# Reshaping a nanobody against the mRNA interferase YafQ

The starting design was a 116-residue nanobody that lay across the helices of its target, the mRNA interferase YafQ from Chlamydiota, with its CDR3 loop reaching a neighbouring strand.

Target sequence: MLKPKNTKQFKKDLKKYEHNKLILKELYLVIAYLLNEQVLPNQYRDHALLGNWQGRRECHIKNDTLLIYKLLPEERAIRFERIGSHSEVLNM

Starting nanobody: QLQLVESGGGLVQAGGSLRLSCTASGSTDFMGWFRQGPGKEREFVAYIDVKDGSTYYADSVKGRFTISRDNAKNTLYLQMNSLKSEDTAVYYCAATYISDDISAVWGKGTRVTVSS

Predicted structure:
Amino acid sequence: MLKPKNTKQFKKDLKKYEHNKLILKELYLVIAYLLNEQVLPNQYRDHALLGNWQGRRECHIKNDTLLIYKLLPEERAIRFERIGSHSEVLNM
Amino acid sequence: QLQLVESGGGLVQAGGSLRLSCTASGSTDFMGWFRQGPGKEREFVAYIDVKDGSTYYADSVKGRFTISRDNAKNTLYLQMNSLKSEDTAVYYCAATYISDDISAVWGKGTRVTVSS
């Protein structure tokens, strides 16, 4: 299984959701798939990002909430970088 | 470090029942079960929110499997009823824990074989 890594910004983003059980539920399920190197179900619309975000991937946790992450294959790790609305995590 | 120990796997006839257990060495936020059948990808089975007891199931197991937790023993259960040959798999316990970081812990799996 992949080793999880969290950025400081991701931890800060995640605190906004600590009382949002619907988002946390989907997030934990997505993380379980990703750490186990399983293909995410189509509903999460997982895909690679381009341009300034090249090397990152995004998936849709629920509604307008996105998870931004990077696979680190040489370390057998995954780095969670952002969680938030499209404007919060991709507009910058 | 959080550790998960699974037990309860075995051989059972179709239509039968089996109860899986998973003991955690510490606190968790969510616990659940995944499974991997022969020649198949690992798939979600069920999970439970440890704090409020909310449960969630894959469609393939709804009405047949029940996830529950004994807080005093820090133990997760999966009661599997009306078993089918399609339920044959290695069942993995999983826990997700958020402290300073997202952490996830996986068991080594317990084998369930459903014979016709």

Numbering is sequential along each chain, not by an antibody scheme. Binder Phe34, Phe44 and Tyr47 covered a helical face bearing target Lys25, Leu29, Ala32 and Tyr33. Binder Phe30, Thr96 and Ile98 surrounded target Tyr28, while binder Ile102 rested against target Asn6, Phe10 and Ile31. Salt bridges joined binder Asp52 and Asp101 to target Lys21 and Lys11, respectively.

Every structure, gain, loss and neutral result here is a computational estimate, not a measurement. Each variant was built on and compared with the reference, the best design up to that point.

## D101L + A104Y

This pair was predicted to leave binding about the same. Binder Leu101 exchanged the salt bridge with target Lys11 for packing on Leu27, and binder Tyr104 extended beyond target Leu35 to Tyr28, Ile31 and Ala32. Gains and losses may have cancelled.

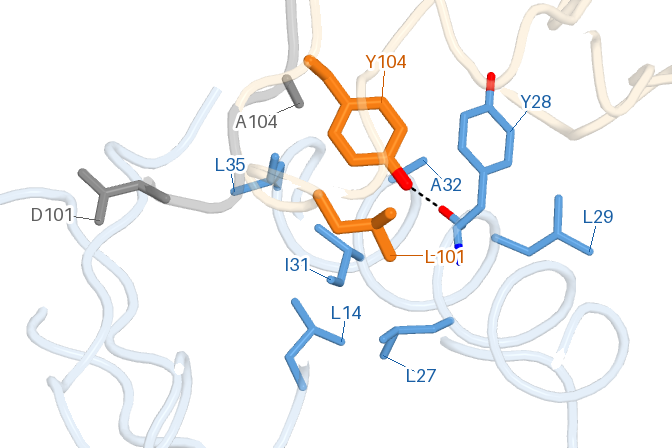
D101L + A104Y, with old side chains gray, new ones orange and target residues, including Leu27, Tyr28 and Leu35, blue. Dashes in these pictures mark polar contacts in a single prediction; a bond that most other predictions lack is treated as absent in the text.

## F30V + Y47W

The variant ranked level with the reference and was set aside. Both binder positions let go of target Lys25, but Val30 still met target Tyr28 and Trp47 still met target Leu29, which perhaps sufficed.

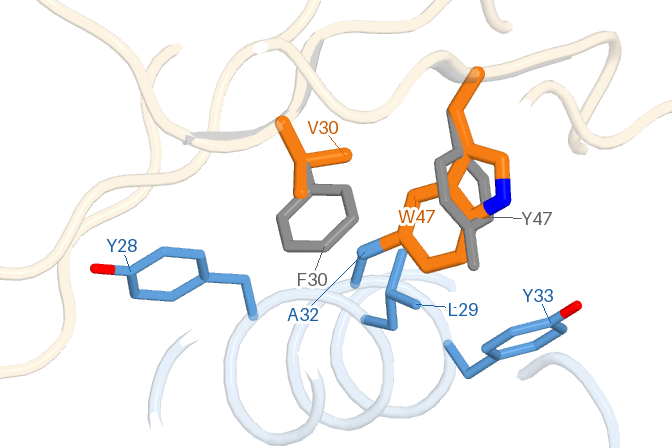
F30V + Y47W near target Tyr28 and Leu29, with the old binder laid onto the new pose.

## I102M + A104V

Together these changes were predicted to weaken binding. Binder Ile102 had nestled against target Phe10 and Ile31, and binder Ala104 against target Leu35. The variant could not be placed reliably, so a poorer hydrophobic fit is only a guess.

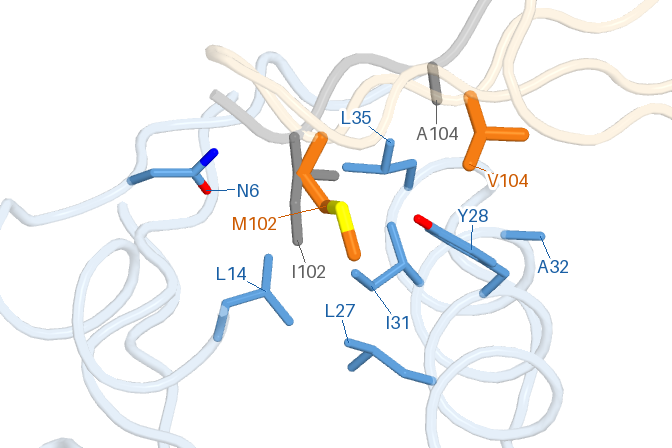
I102M + A104V with target Asn6, Ile31 and Leu35.

## D49E + D100P + I102E

This combination was predicted to destabilize the complex severely, and no dependable pose emerged. Of the three binder residues, only Ile102 had made substantial contacts. A carboxylate would probably be costly to bury in its largely hydrophobic site.

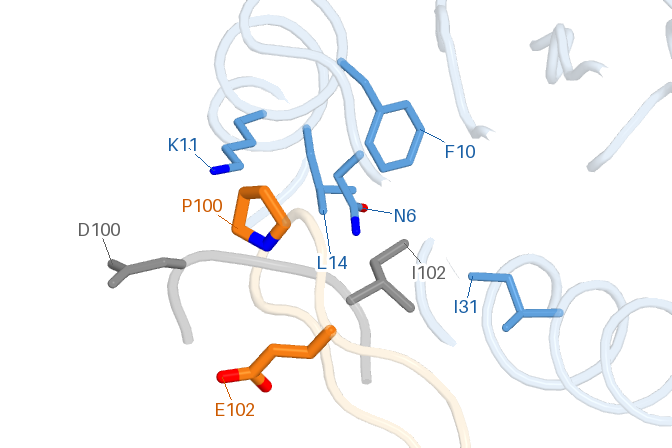
D100P + I102E laid onto the reference pose, near target Phe10, Lys11 and Ile31.

## D49E + I102E

Without the proline, the variant still ranked far worse, again with an uncertain pose. Binder Asp49 had no steady partner on the target, so suspicion fell mainly on Glu102, although it was not tested alone.

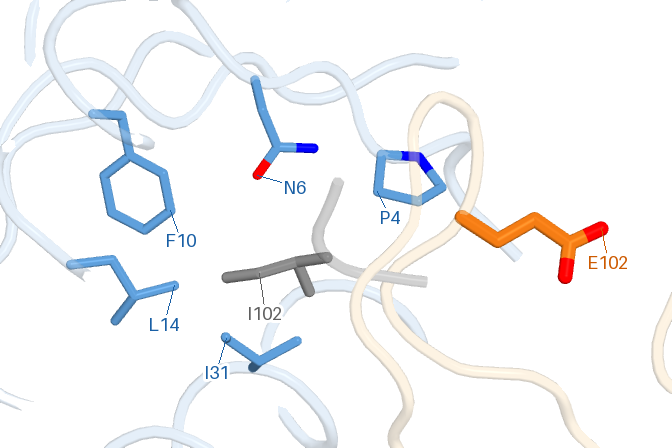
I102E laid onto the reference pose, beside target Asn6, Phe10 and Ile31.

## F30D + Y56E

The two acids were predicted to impair binding. Both binder rings had leaned on target Lys25, and Phe30 also on target Tyr28. With no trustworthy pose, one can only infer that complementary charge did not replace aromatic packing.

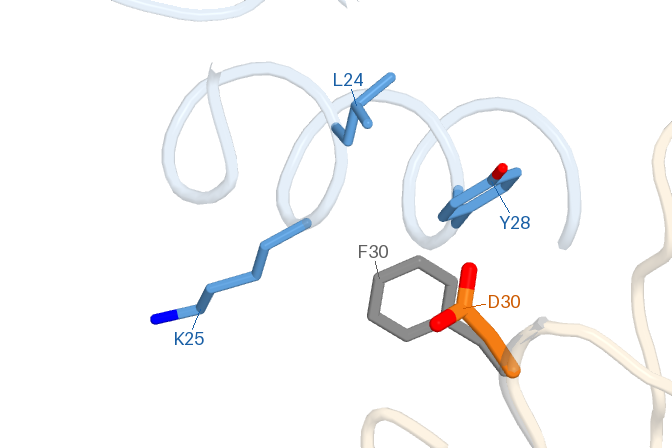
F30D laid onto the reference pose, with target Leu24, Lys25 and Tyr28.

## D29E + S99W

This pair was predicted to strengthen binding greatly, and it became the reference. Where binder Ser99 had made no lasting contact, Trp99 lay against target Leu14, Glu18 and Leu24. Binder Glu29 packed and hydrogen-bonded with target Tyr28, which the shorter aspartate had only grazed. An indole covering two leucines is an attractive explanation, but both changes may have contributed.

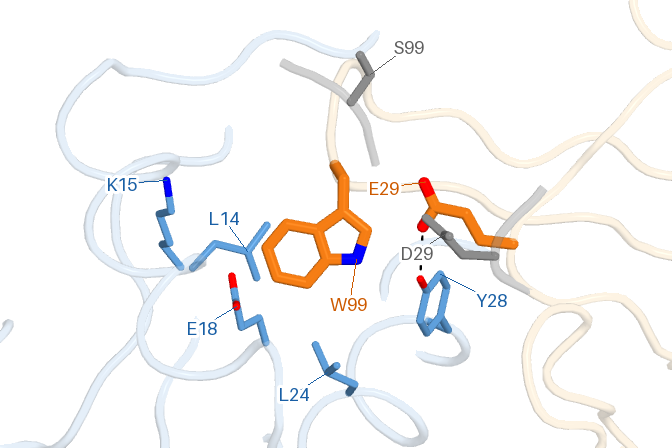
D29E + S99W with target Leu14, Glu18, Leu24 and Tyr28.

## I98W + I102T

Against the new reference, this variant ranked far worse. Binder Ile98 had touched target Leu14 and Tyr28, while binder Ile102 sat among target Pro4, Asn6, Phe10, Ile31 and Phe80. No pose was convincing; tryptophan may have been too bulky, or threonine too small and polar.

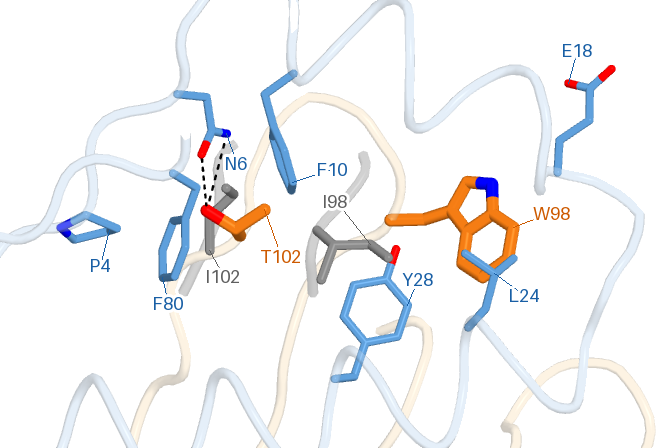
I98W + I102T with target Phe10, Tyr28 and Phe80.

## T96V + S103M

Predicted binding was essentially unchanged, and the pair was not kept. Binder Val96 retained target Tyr28 and added Ile31 and Ala32, while binder Met103, like the serine, only brushed the surface. The contacts do not explain why the extra packing brought no gain.

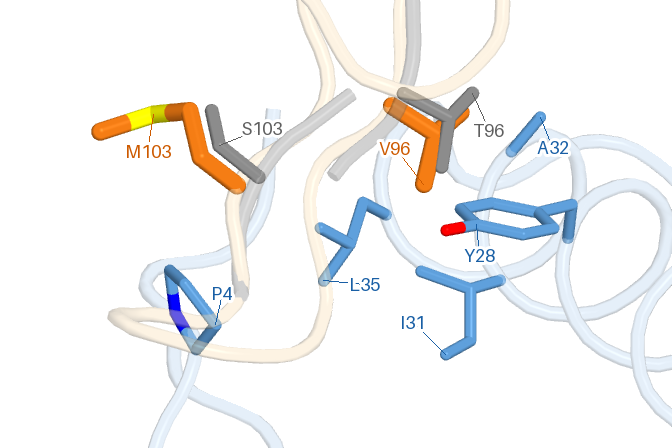
T96V + S103M with target Tyr28, Ile31, Ala32 and Leu35.

## D52L + I98M

These changes were predicted to weaken binding sharply. Binder Leu52 touched target Lys21 without the former salt bridge, and binder Met98 only skimmed target Leu14 and Tyr28. The neighbouring binder Trp99 also lost target Leu14 and Glu18, suggesting that the disturbance spread along the loop.

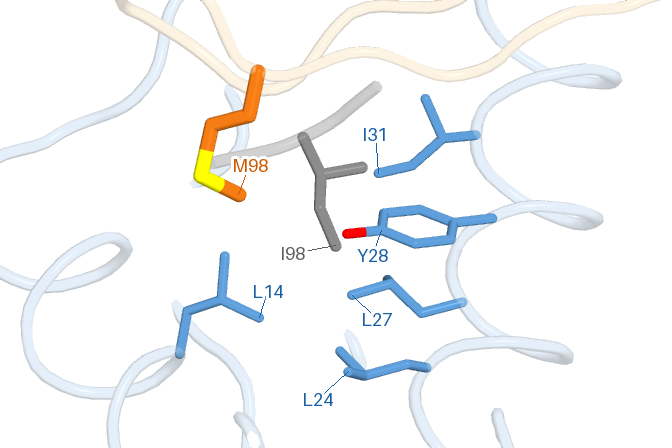
I98M with target Leu14, Leu24 and Tyr28.

## W99T + S103F

The variant ranked far below the reference. Binder Thr99 kept none of the tryptophan's packing on target Leu14, Glu18 and Leu24, and binder Phe103 scarcely reached target Leu35. Uncovering the leucine patch was the likelier cause.

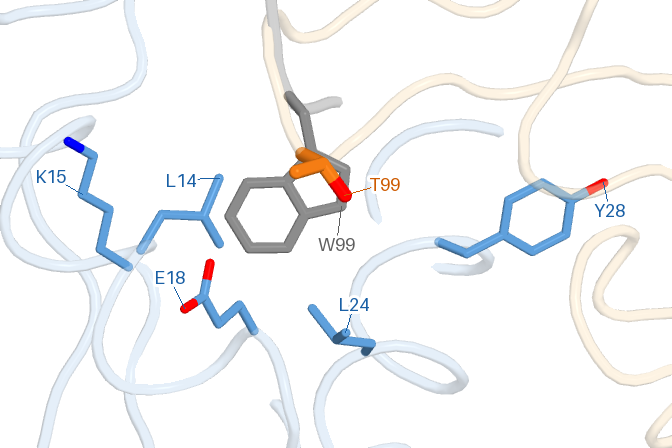
W99T with target Leu14, Glu18 and Leu24.

## E29R + T96V

This pair was predicted to stabilize the complex and was carried forward. Binder Val96, with a methyl in place of threonine's hydroxyl, again added target Ile31 and Ala32. Binder Arg29 gave up the glutamate's hold on target Tyr28, which gained a hydrogen bond to the backbone of binder Gly32. Since T96V had been neutral alongside S103M, its partner change apparently mattered.

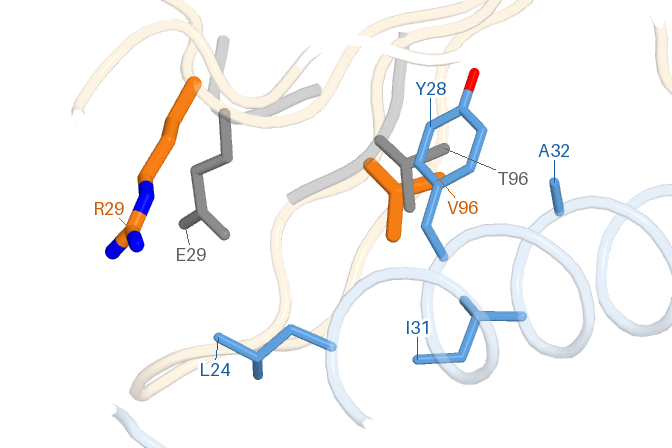
E29R + T96V with target Leu24, Tyr28, Ile31 and Ala32.

## K51R + D100S

The changes were predicted to impair binding badly. Binder position 51 had no steady contact before or after. The backbone of binder Asp100 had hydrogen-bonded to target Asn6 and Lys11, and serine lost both bonds, so the aspartate may have helped shape the loop.

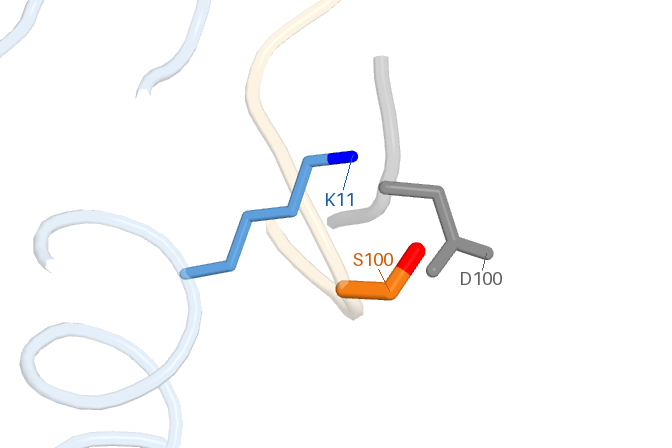
D100S beside target Lys11.

## I98Q + D100L

This variant also ranked far worse. Polar Gln98 in the binder abandoned the isoleucine's contacts with target Leu14 and Ile31. Binder Leu100 found target Lys15 but lost the backbone hydrogen bonds. Binder Val96 and Ile102 shed contacts too, as though the whole loop had loosened.

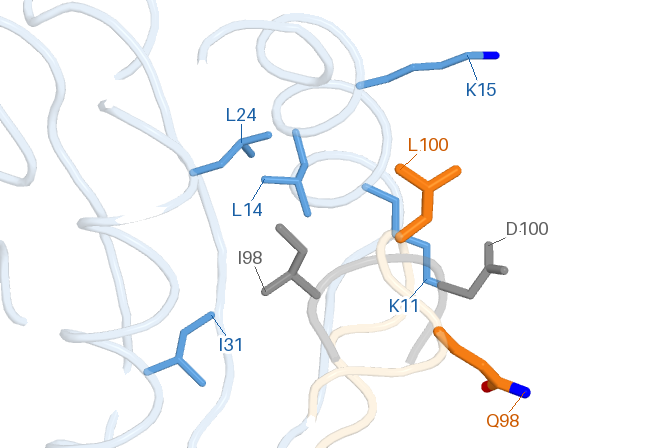
I98Q + D100L with target Lys11, Leu14, Lys15 and Ile31.

## A94F + W99T + A104L

The trio was predicted to destabilize the complex greatly. Binder Phe94 and Leu104 picked up target Ala32 and Met1, respectively, but binder Thr99 again left the leucine patch bare. Target Tyr28 also lost its hydrogen bonds to the binder backbone at positions 32 and 94. The added bulk apparently could not compensate.

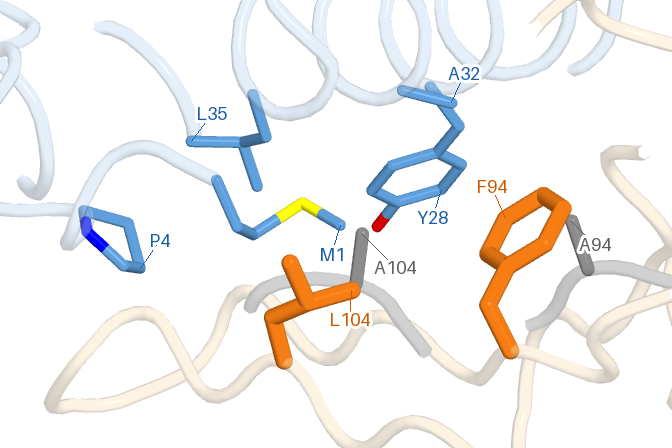
A94F + A104L with target Met1, Tyr28, Ala32 and Leu35.

## M31F + G32V

Enlarging these neighbours was predicted to weaken binding severely. Neither new residue engaged the target steadily, and the backbone bond from binder position 32 to target Tyr28 disappeared. A branched valine may have crowded the tyrosine out.

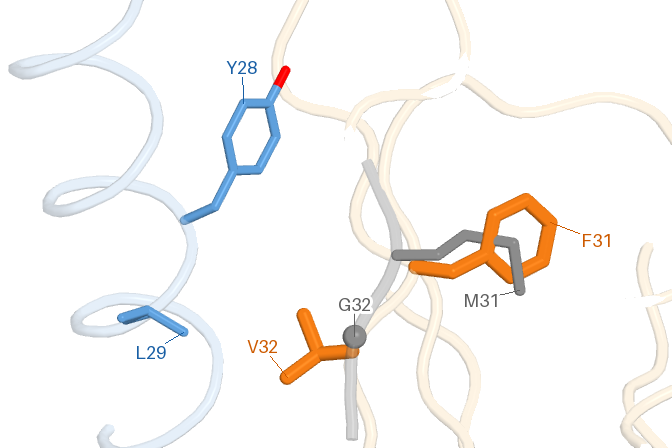
M31F + G32V with target Tyr28 and Leu29.

## G32S + D52L + Y56F

These changes were predicted to improve binding, and all three entered the reference. Binder Ser32 kept the backbone bond to target Tyr28 and added a side-chain hydrogen bond and packing. Binder Leu52 lay against target His19 and Lys21, while binder Phe56 added target Lys21 to the tyrosine's contacts with Leu22 and Lys25.

Credit cannot be divided among them. Binder Asp52 had already lost its salt bridge, so replacing it may have cost less than it did alongside I98M.

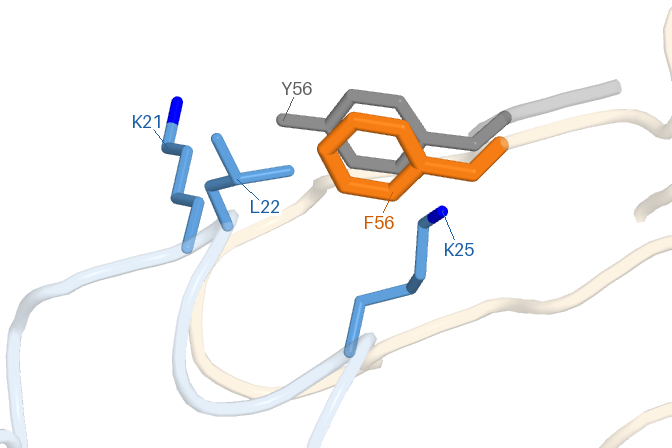
Y56F with target Lys21, Leu22 and Lys25.

## Y47R + D49N + A104T

This variant ranked far worse and had no reliable placement. Binder Tyr47 had rested on target Lys25 and Tyr28. Adding a cation and removing an acid near target Lys21 and Lys25 could have been repulsive, though that remains conjecture.

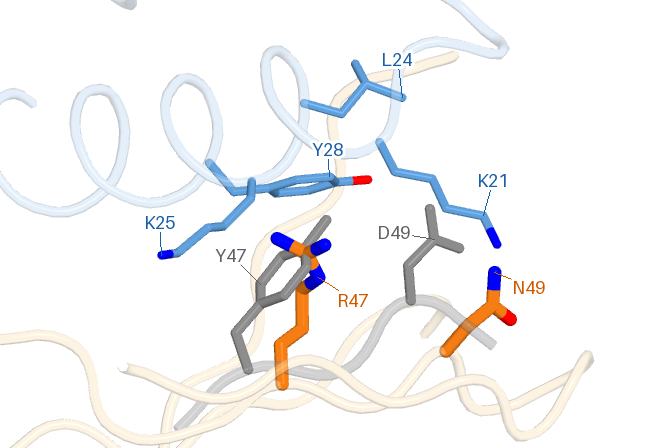
Y47R + D49N laid onto the reference pose, near target Lys21, Lys25 and Tyr28.

## S32I + D100W

The pair was predicted to impair binding heavily. Binder Ile32 lost both of the serine's hydrogen bonds to target Tyr28, and binder Trp100 lost the backbone bonds to target Asn6 and Lys11. Neither larger side chain made more than glancing contact in return.

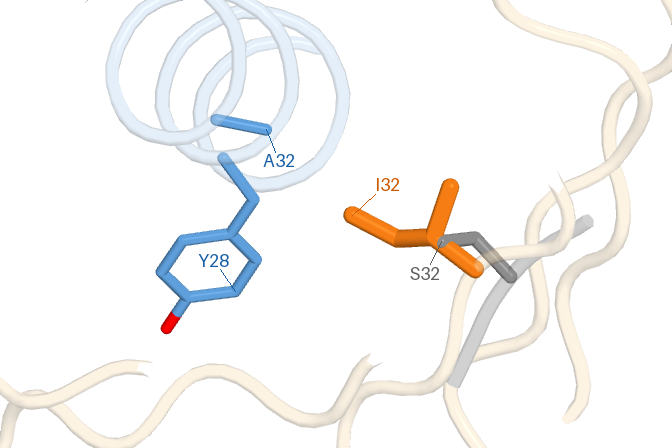
S32I with target Tyr28 and Ala32.

## What YafQ wants from a binder

The best design ranked far better than the start and carried D29R + G32S + D52L + Y56F + T96V + S99W.

Final nanobody: QLQLVESGGGLVQAGGSLRLSCTASGSTRFMSWFRQGPGKEREFVAYIDVKLGSTFYADSVKGRFTISRDNAKNTLYLQMNSLKSEDTAVYYCAAVYIWDDISAVWGKGTRVTVSS

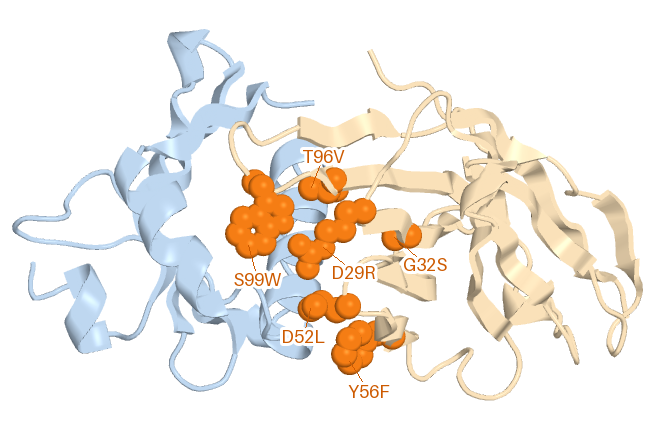
The final complex, with the target pale blue, the binder pale orange and side chains that differ from the start as orange spheres.

The predictions favored a CDR3 with well-fitted hydrophobic side chains: Val96 on target Tyr28, Ile31 and Ala32; Ile98 on target Leu14 and Ile31; Trp99 over target Leu14, Glu18 and Leu24; and Ile102 against target Phe10, Ile31 and Phe80. They also favored hydrogen bonds to target Tyr28 from the binder's small Ser32 and Ala94 backbone, and keeping binder Asp100 beside target Asn6 and Lys11. Binder Phe34, Phe44 and Tyr47 covered the helical face, and nonpolar Leu52 and Phe56 suited its edge around target Lys21.

Because changes always came in groups, the cautions are inferences. The predictions disfavored branched side chains at binder position 32, a small residue at 99, charge at 102, acids replacing the rings at 30 and 56, and arginine at 47. Every variant that replaced binder Ile98, Asp100 or Ile102 ranked worse, even when one hydrophobic residue stood in for another.